Biochemist: The target is an LSM domain protein from Staphylococcus: MYLYDYIGKNVKVETNDGRTFEGRAIGVDDDDDNESGYYSLNIKLNKKDNFIIDLDEPEITSIEIIN

The starting antibody Fv, numbered sequentially along each chain, is: VH: QVQLQQSGPELVRPGVSVKISCKGSGYNFAGYLMHWVKQSHAESLEWIGVIIPVDGEANYNQKFKDKATMTVDISSSTAYLELARLTSEDSAIYYCARITVIGFAFAYWGQGTLVTVSS VL: DIVMTQTPKFLLVSAGDKVTITCKASQSVKQYVTWYQQKPGQSPKLLIYYAKTRAAGVPDRFTGSGYGTDFTFTISTVQAEDLAVYFCQQRKERPLTFGGGTKVEIK

The predicted pose of the binder on its target:
Amino acid sequence: MYLYDYIGKNVKVETNDGRTFEGRAIGVDDDDDNESGYYSLNIKLNKKDNFIIDLDEPEITSIEIIN
Amino acid sequence: QVQLQQSGPELVRPGVSVKISCKGSGYNFAGYLMHWVKQSHAESLEWIGVIIPVDGEANYNQKFKDKATMTVDISSSTAYLELARLTSEDSAIYYCARITVIGFAFAYWGQGTLVTVSS
Amino acid sequence: DIVMTQTPKFLLVSAGDKVTITCKASQSVKQYVTWYQQKPGQSPKLLIYYAKTRAAGVPDRFTGSGYGTDFTFTISTVQAEDLAVYFCQQRKERPLTFGGGTKVEIK
């Protein structure tokens, strides 16, 4: 349930493969039937294009609000 | 080395309010959420709520919404918990806590603040 | 609110014994169960997250298992330093709720 607190916030996120993303958290996928079985965070990236990424909880190794 | 340092113990009479503090250091205080947890006795932990320091937005356990008020002061890196109209049922240890992102679990806890309400 | 029913409430054991603690959730919490240890006079310490993954630095004798509603925490060979109260916690839904705790004492 923690991911819902990030919705509407600008965040800096690091992933377990070492990549870093910055953007606005715009949603949480809470579908219990999804293939991973985890909550995931939807981030609209700030850089270049308005690209949206979807990160499962275990992929996230750091998340910081940067407003 | 994330550290959460809480204010000292409070001995108060029924009916007054108390405000306890939690100073965060070793990390960017504004960037991370702060939680509060009540421990009434050795086997009783209850989640009070969470506050987002950047805008002060708070989400409360409904059980505590008329008892507890969470605030923050970013300039001092300090979170506050105010408890209103104290009764003996409010006597407890109160913890501030922060999650570790790996696992989204409470890995960082303050040392606790003992509040004792005595008649 | 999701109720976490933790049993037993109290264990008196000898060093070297196996300790088993269970938590039952009133509805499915999937893998979103965390286990904490609280030694006398200390704040809670994170041991296990996602029901079965040990936190960094946690000895192998501490294990967790389960999914959905039935969860088990085990200390395979209990040591004197394991004297503590142990708690399960769910974070599938708000409010976050804890089990009632298990006090483990060593003879």

Structural biologist: Every structure and effect here comes from computational prediction rather than measurement.

Biochemist: Does mutating VH Asn28 to Tyr give the target a stronger partner than the starting baseline?

Structural biologist: No, an equivalent one is predicted, so the baseline stays. In CDR-H1, Asn28 hydrogen-bonds to target Glu64 and rests against it. Tyrosine keeps only the packing, but VH Tyr32 picks up a hydrogen bond to that glutamate, which may compensate.

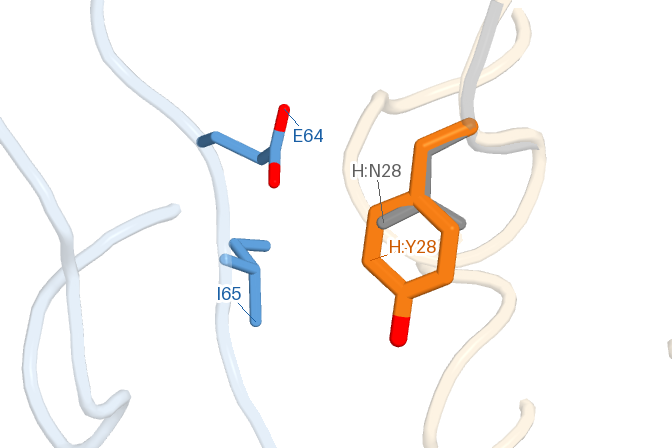
VH Asn28 to Tyr near target Glu64 and Ile65, with the old side chain gray, the new one orange and target residues blue. These views use one predicted model apiece and draw its polar contacts as dashes; the text counts only contacts that most of the models share.

Biochemist: What happens to binding in the VH Val50 to Ala variant?

Structural biologist: It is predicted to stay put. This CDR-H2 valine only grazes target Asp5. Alanine loses that touch, and VH Ile52 also leaves Asp5, so both contacts seem dispensable.

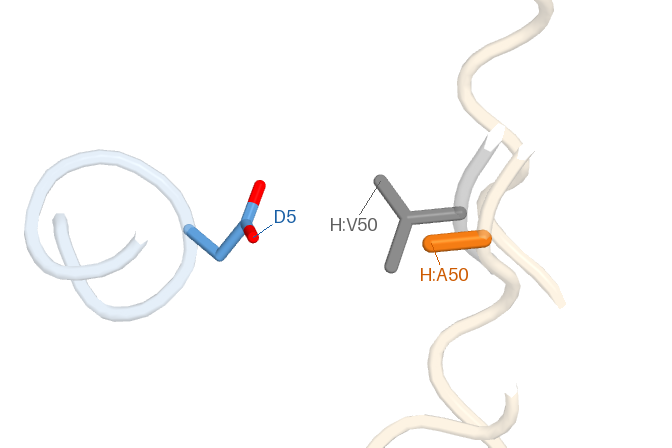
VH Val50 to Ala, with target Asp5.

Biochemist: After VH Gly31 to Leu, how well does the antibody bind?

Structural biologist: Less well, by the prediction. Gly31 in CDR-H1 makes a backbone-to-backbone hydrogen bond with target Ile65. Leucine gives that up and lies against target Glu64, while VH Asn28 loses its hold there. A bulky side chain probably keeps the backbones apart.

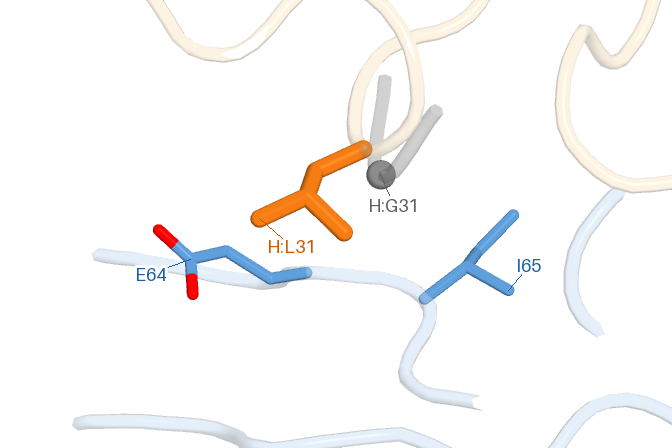
VH Gly31 to Leu, with target Glu64 and Ile65.

Biochemist: Does VH Asp55 to Lys with VH Ile99 to Leu make a stronger partner?

Structural biologist: No, a far weaker one is predicted, with no reliable placement on the target. In the baseline, Asp55 in CDR-H2 forms a salt bridge with target Lys9, and Ile99 in CDR-H3 sits against target Tyr2. Putting lysine opposite lysine could turn attraction into repulsion, but the two mutations aren't tested separately.

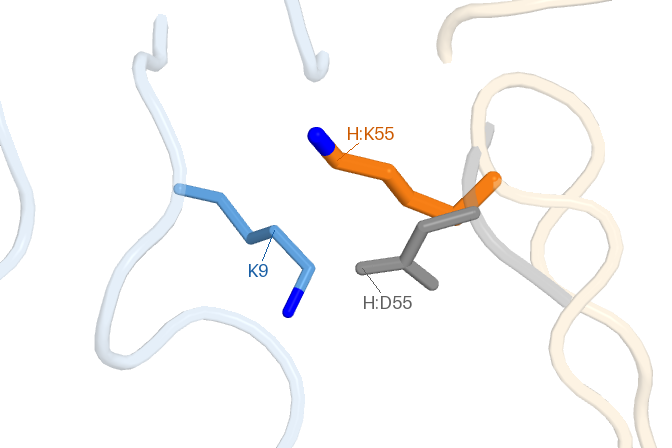
VH Asp55 to Lys, with target Lys9.

Biochemist: What happens with VL Tyr32 to Ala plus VL Tyr50 to Ile?

Structural biologist: Predicted binding goes down. Tyr32 in CDR-L1 lies against target Tyr38 and Tyr39 and hydrogen-bonds to the latter's backbone. Tyr50 in CDR-L2 meets target Tyr38 and Pro58 and hydrogen-bonds to target Glu57. Neither replacement keeps a lasting contact. Losing both rings and hydroxyls likely explains the drop, though I can't apportion it.

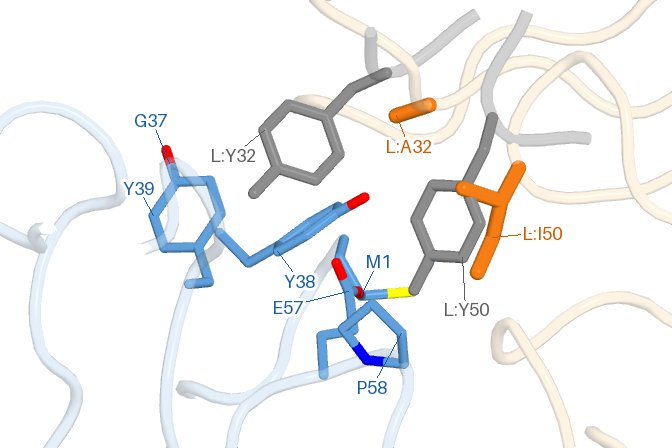
VL Tyr32 to Ala and VL Tyr50 to Ile, with target Tyr38, Tyr39, Glu57 and Pro58.

Biochemist: After VH Pro53 to Ile, how well does it bind?

Structural biologist: About as well as before, in the model. Neither residue at this CDR-H2 position engages the target consistently, and the loop apparently tolerates the swap.

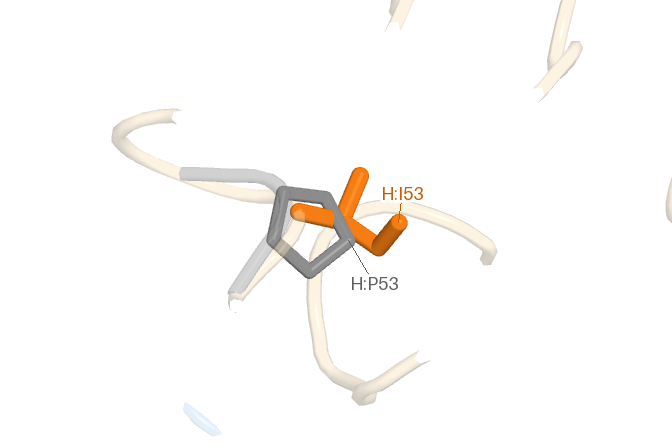
VH Pro53 to Ile, with no target residue close enough to draw.

Biochemist: Is VH Phe104 to Leu a stronger partner than the baseline?

Structural biologist: No, it is expected to be weaker. The CDR-H3 ring nestles against target Tyr2, Leu3 and Glu57, and leucine holds none of them. VH Ile102 gains hydrophobic contacts, but VH Val101 loses target Ile60 and Ser62. The site seems to need the ring's reach and flat face.

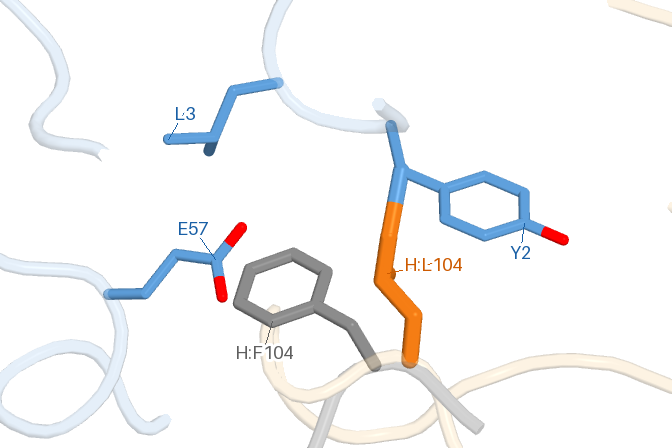
VH Phe104 to Leu, with target Tyr2, Leu3 and Glu57.

Biochemist: What happens to binding with VH Ile102 to Leu?

Structural biologist: The prediction hardly moves. Ile102 in CDR-H3 leans on target Thr61, whereas leucine just brushes target Ile60. The Thr61 contact appears to be worth little.

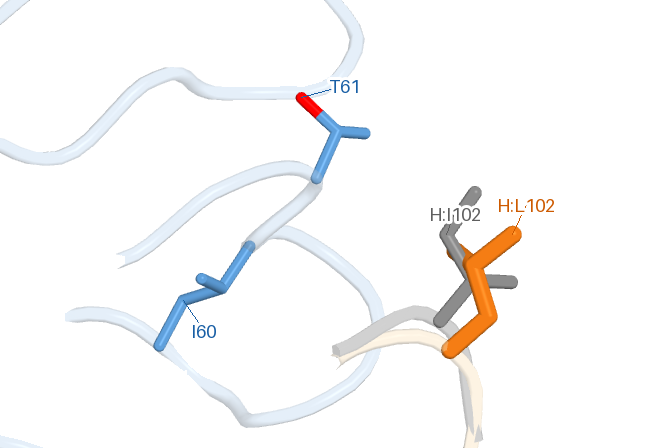
VH Ile102 to Leu, with target Ile60 and Thr61.

Biochemist: And after VH Ile102 to Pro?

Structural biologist: It is predicted to bind better, and this becomes the baseline. Proline also gives up target Thr61 and only skims target Pro58 and Ile60, so contacts don't explain the gain. Its ring restricts the backbone, and may hold CDR-H3 in a useful shape as leucine cannot.

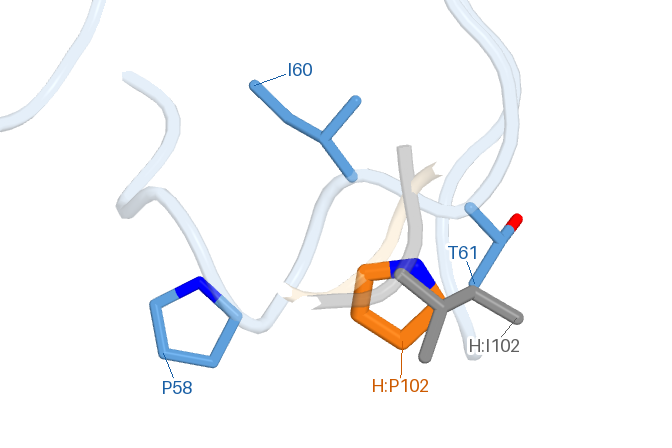
VH Ile102 to Pro, with target Pro58, Ile60 and Thr61.

Biochemist: Does VH Ile52 to Asn with VL Tyr32 to Ser give a stronger partner?

Structural biologist: No, the modelled partner is far weaker. Ile52 in CDR-H2 packs against target Lys9, which asparagine scarcely reaches. VL Tyr32 now engages target Asp31 as well as Tyr38 and Tyr39, and serine loses all three despite keeping a hydroxyl. Both variants lacking this tyrosine suffer, which suggests it matters, but each carries a second mutation.

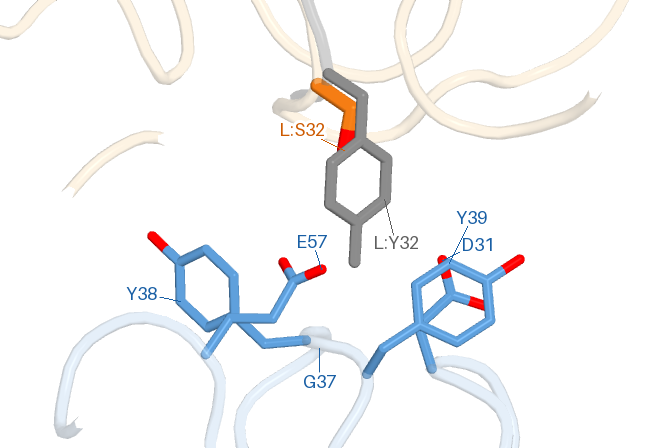
VL Tyr32 to Ser, with target Asp31, Tyr38 and Tyr39.

Biochemist: What happens to binding in the VL Glu93 to Asp variant?

Structural biologist: It is expected to stay level. Either acid at this CDR-L3 position makes only glancing contact with target Met1, and the charge is unchanged.

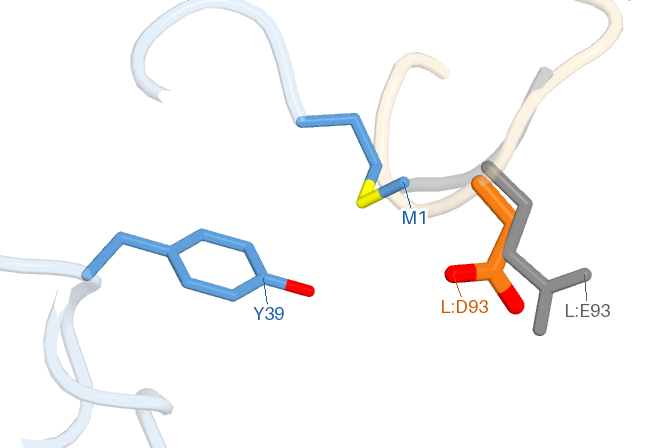
VL Glu93 to Asp, with target Met1 and Tyr39.

Biochemist: After VL Gln31 to Ile and VL Leu96 to Met, how well does it bind?

Structural biologist: Much as before, the prediction says. In CDR-L1, isoleucine keeps glutamine's packing against target Tyr38 but cannot make its hydrogen bond to the backbone of target Gly37. In CDR-L3, methionine reaches target Tyr2, which Leu96 doesn't steadily touch in this baseline. The effects may cancel, or both may be small.

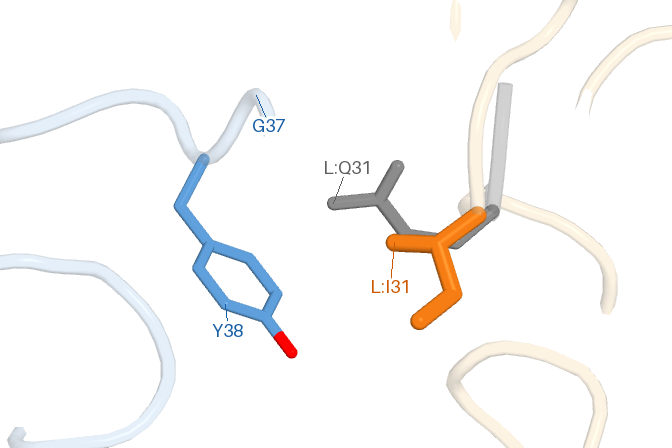
VL Gln31 to Ile, with target Gly37 and Tyr38.

Biochemist: Does VL Lys92 to Arg with VL Leu96 to Pro make a stronger partner?

Structural biologist: Yes, a stronger one is predicted, and both mutations join the baseline. Lys92 in CDR-L3 hydrogen-bonds to target Tyr39. Arginine bonds to Tyr39 through its backbone and adds salt bridges to target Asp31 and Asp32, a good match for its broad, positive tip. Proline gains contact with target Tyr2. Methionine's contact there comes with no net benefit, so I suspect the salt bridges or a stiffer loop, but neither mutation is isolated.

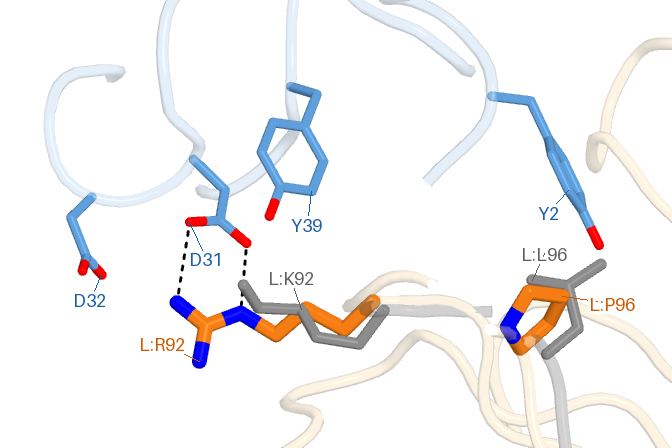
VL Lys92 to Arg and VL Leu96 to Pro, with target Tyr2, Asp31, Asp32 and Tyr39.

Biochemist: What happens to binding with VL Glu93 to Lys?

Structural biologist: Predicted binding goes up, and we carry this forward. Glutamate grazes target Met1, and lysine grazes both Met1 and Tyr39 without forming a salt bridge. Since aspartate makes no difference here, the likely cause is longer-range electrostatics: a positive charge replaces a negative one facing an acidic target.

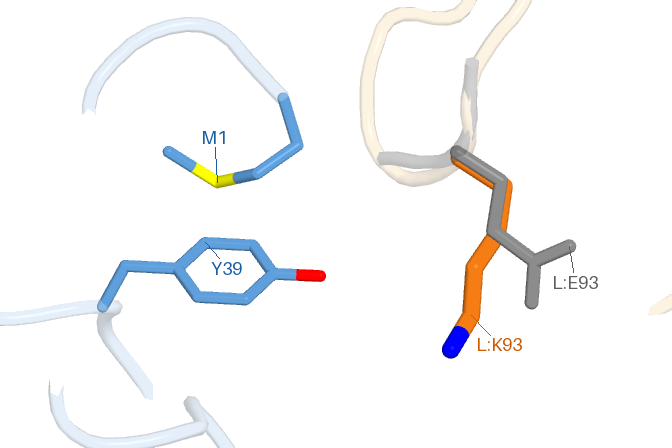
VL Glu93 to Lys, with target Met1 and Tyr39.

Biochemist: After VH Phe106 to Trp and VL Arg91 to Lys, how well does it bind?

Structural biologist: Less well in the model, so the baseline stands. Either ring at VH 106, in CDR-H3, hardly touches target Tyr2. Arg91 in CDR-L3 packs against that tyrosine, forms a salt bridge with target Glu57 and shares a backbone hydrogen bond with target Met1. Lysine keeps only the packing, and VL Pro96 slips off Tyr2. The lost polar bonds are a plausible cause, though tryptophan's bulk could contribute.

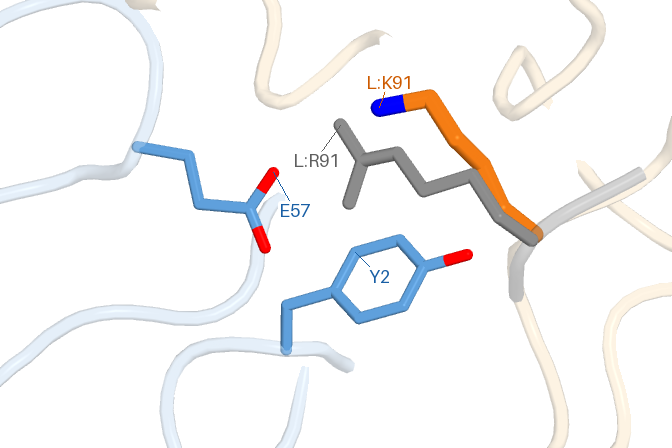
VL Arg91 to Lys, with target Tyr2 and Glu57.

Biochemist: Which design is best overall?

Structural biologist: The one combining VH Ile102 to Pro with VL Lys92 to Arg, Glu93 to Lys and Leu96 to Pro. It has a confidently modelled interface and far better predicted binding than the start: VH: QVQLQQSGPELVRPGVSVKISCKGSGYNFAGYLMHWVKQSHAESLEWIGVIIPVDGEANYNQKFKDKATMTVDISSSTAYLELARLTSEDSAIYYCARITVPGFAFAYWGQGTLVTVSS VL: DIVMTQTPKFLLVSAGDKVTITCKASQSVKQYVTWYQQKPGQSPKLLIYYAKTRAAGVPDRFTGSGYGTDFTFTISTVQAEDLAVYFCQQRRKRPPTFGGGTKVEIK

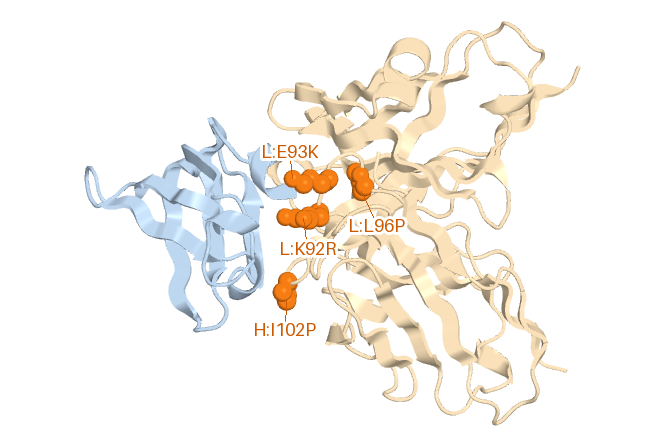
The final complex, with the target pale blue, the antibody pale orange and side chains that differ from the start as orange spheres.

Biochemist: So what does this target want from a binder?

Structural biologist: The predictions favor hydrophobic packing around target Tyr2, with an aromatic ring at VH 104, supported by VH Ile99 and VL Pro96. Nearby, they favor VH Val101 lying along target Ile60 to Ile63, with proline at VH 102. Tyrosines at VL 32 and 50 suit the target's Tyr38 region, offering both rings and hydrogen bonds.

The favored charges are local. Arginines at VL 91, 92 and 94 pair with the target's Glu57, Asp31 and Asp32, and Asp5 respectively, and lysine is preferred at VL 93. Target Lys9 is met instead by VH Asp55 and Glu57, with VH Ile52 alongside. Glycine at VH 31 leaves room for the backbone bond to target Ile65.

On single mutations, the predictions argue against bulk at VH 31, losing the ring at VH 104 and keeping an acid at VL 93. On paired mutations, and so less certainly, they argue against shrinking the VL tyrosines, placing a positive charge opposite target Lys9 and giving up VL Arg91.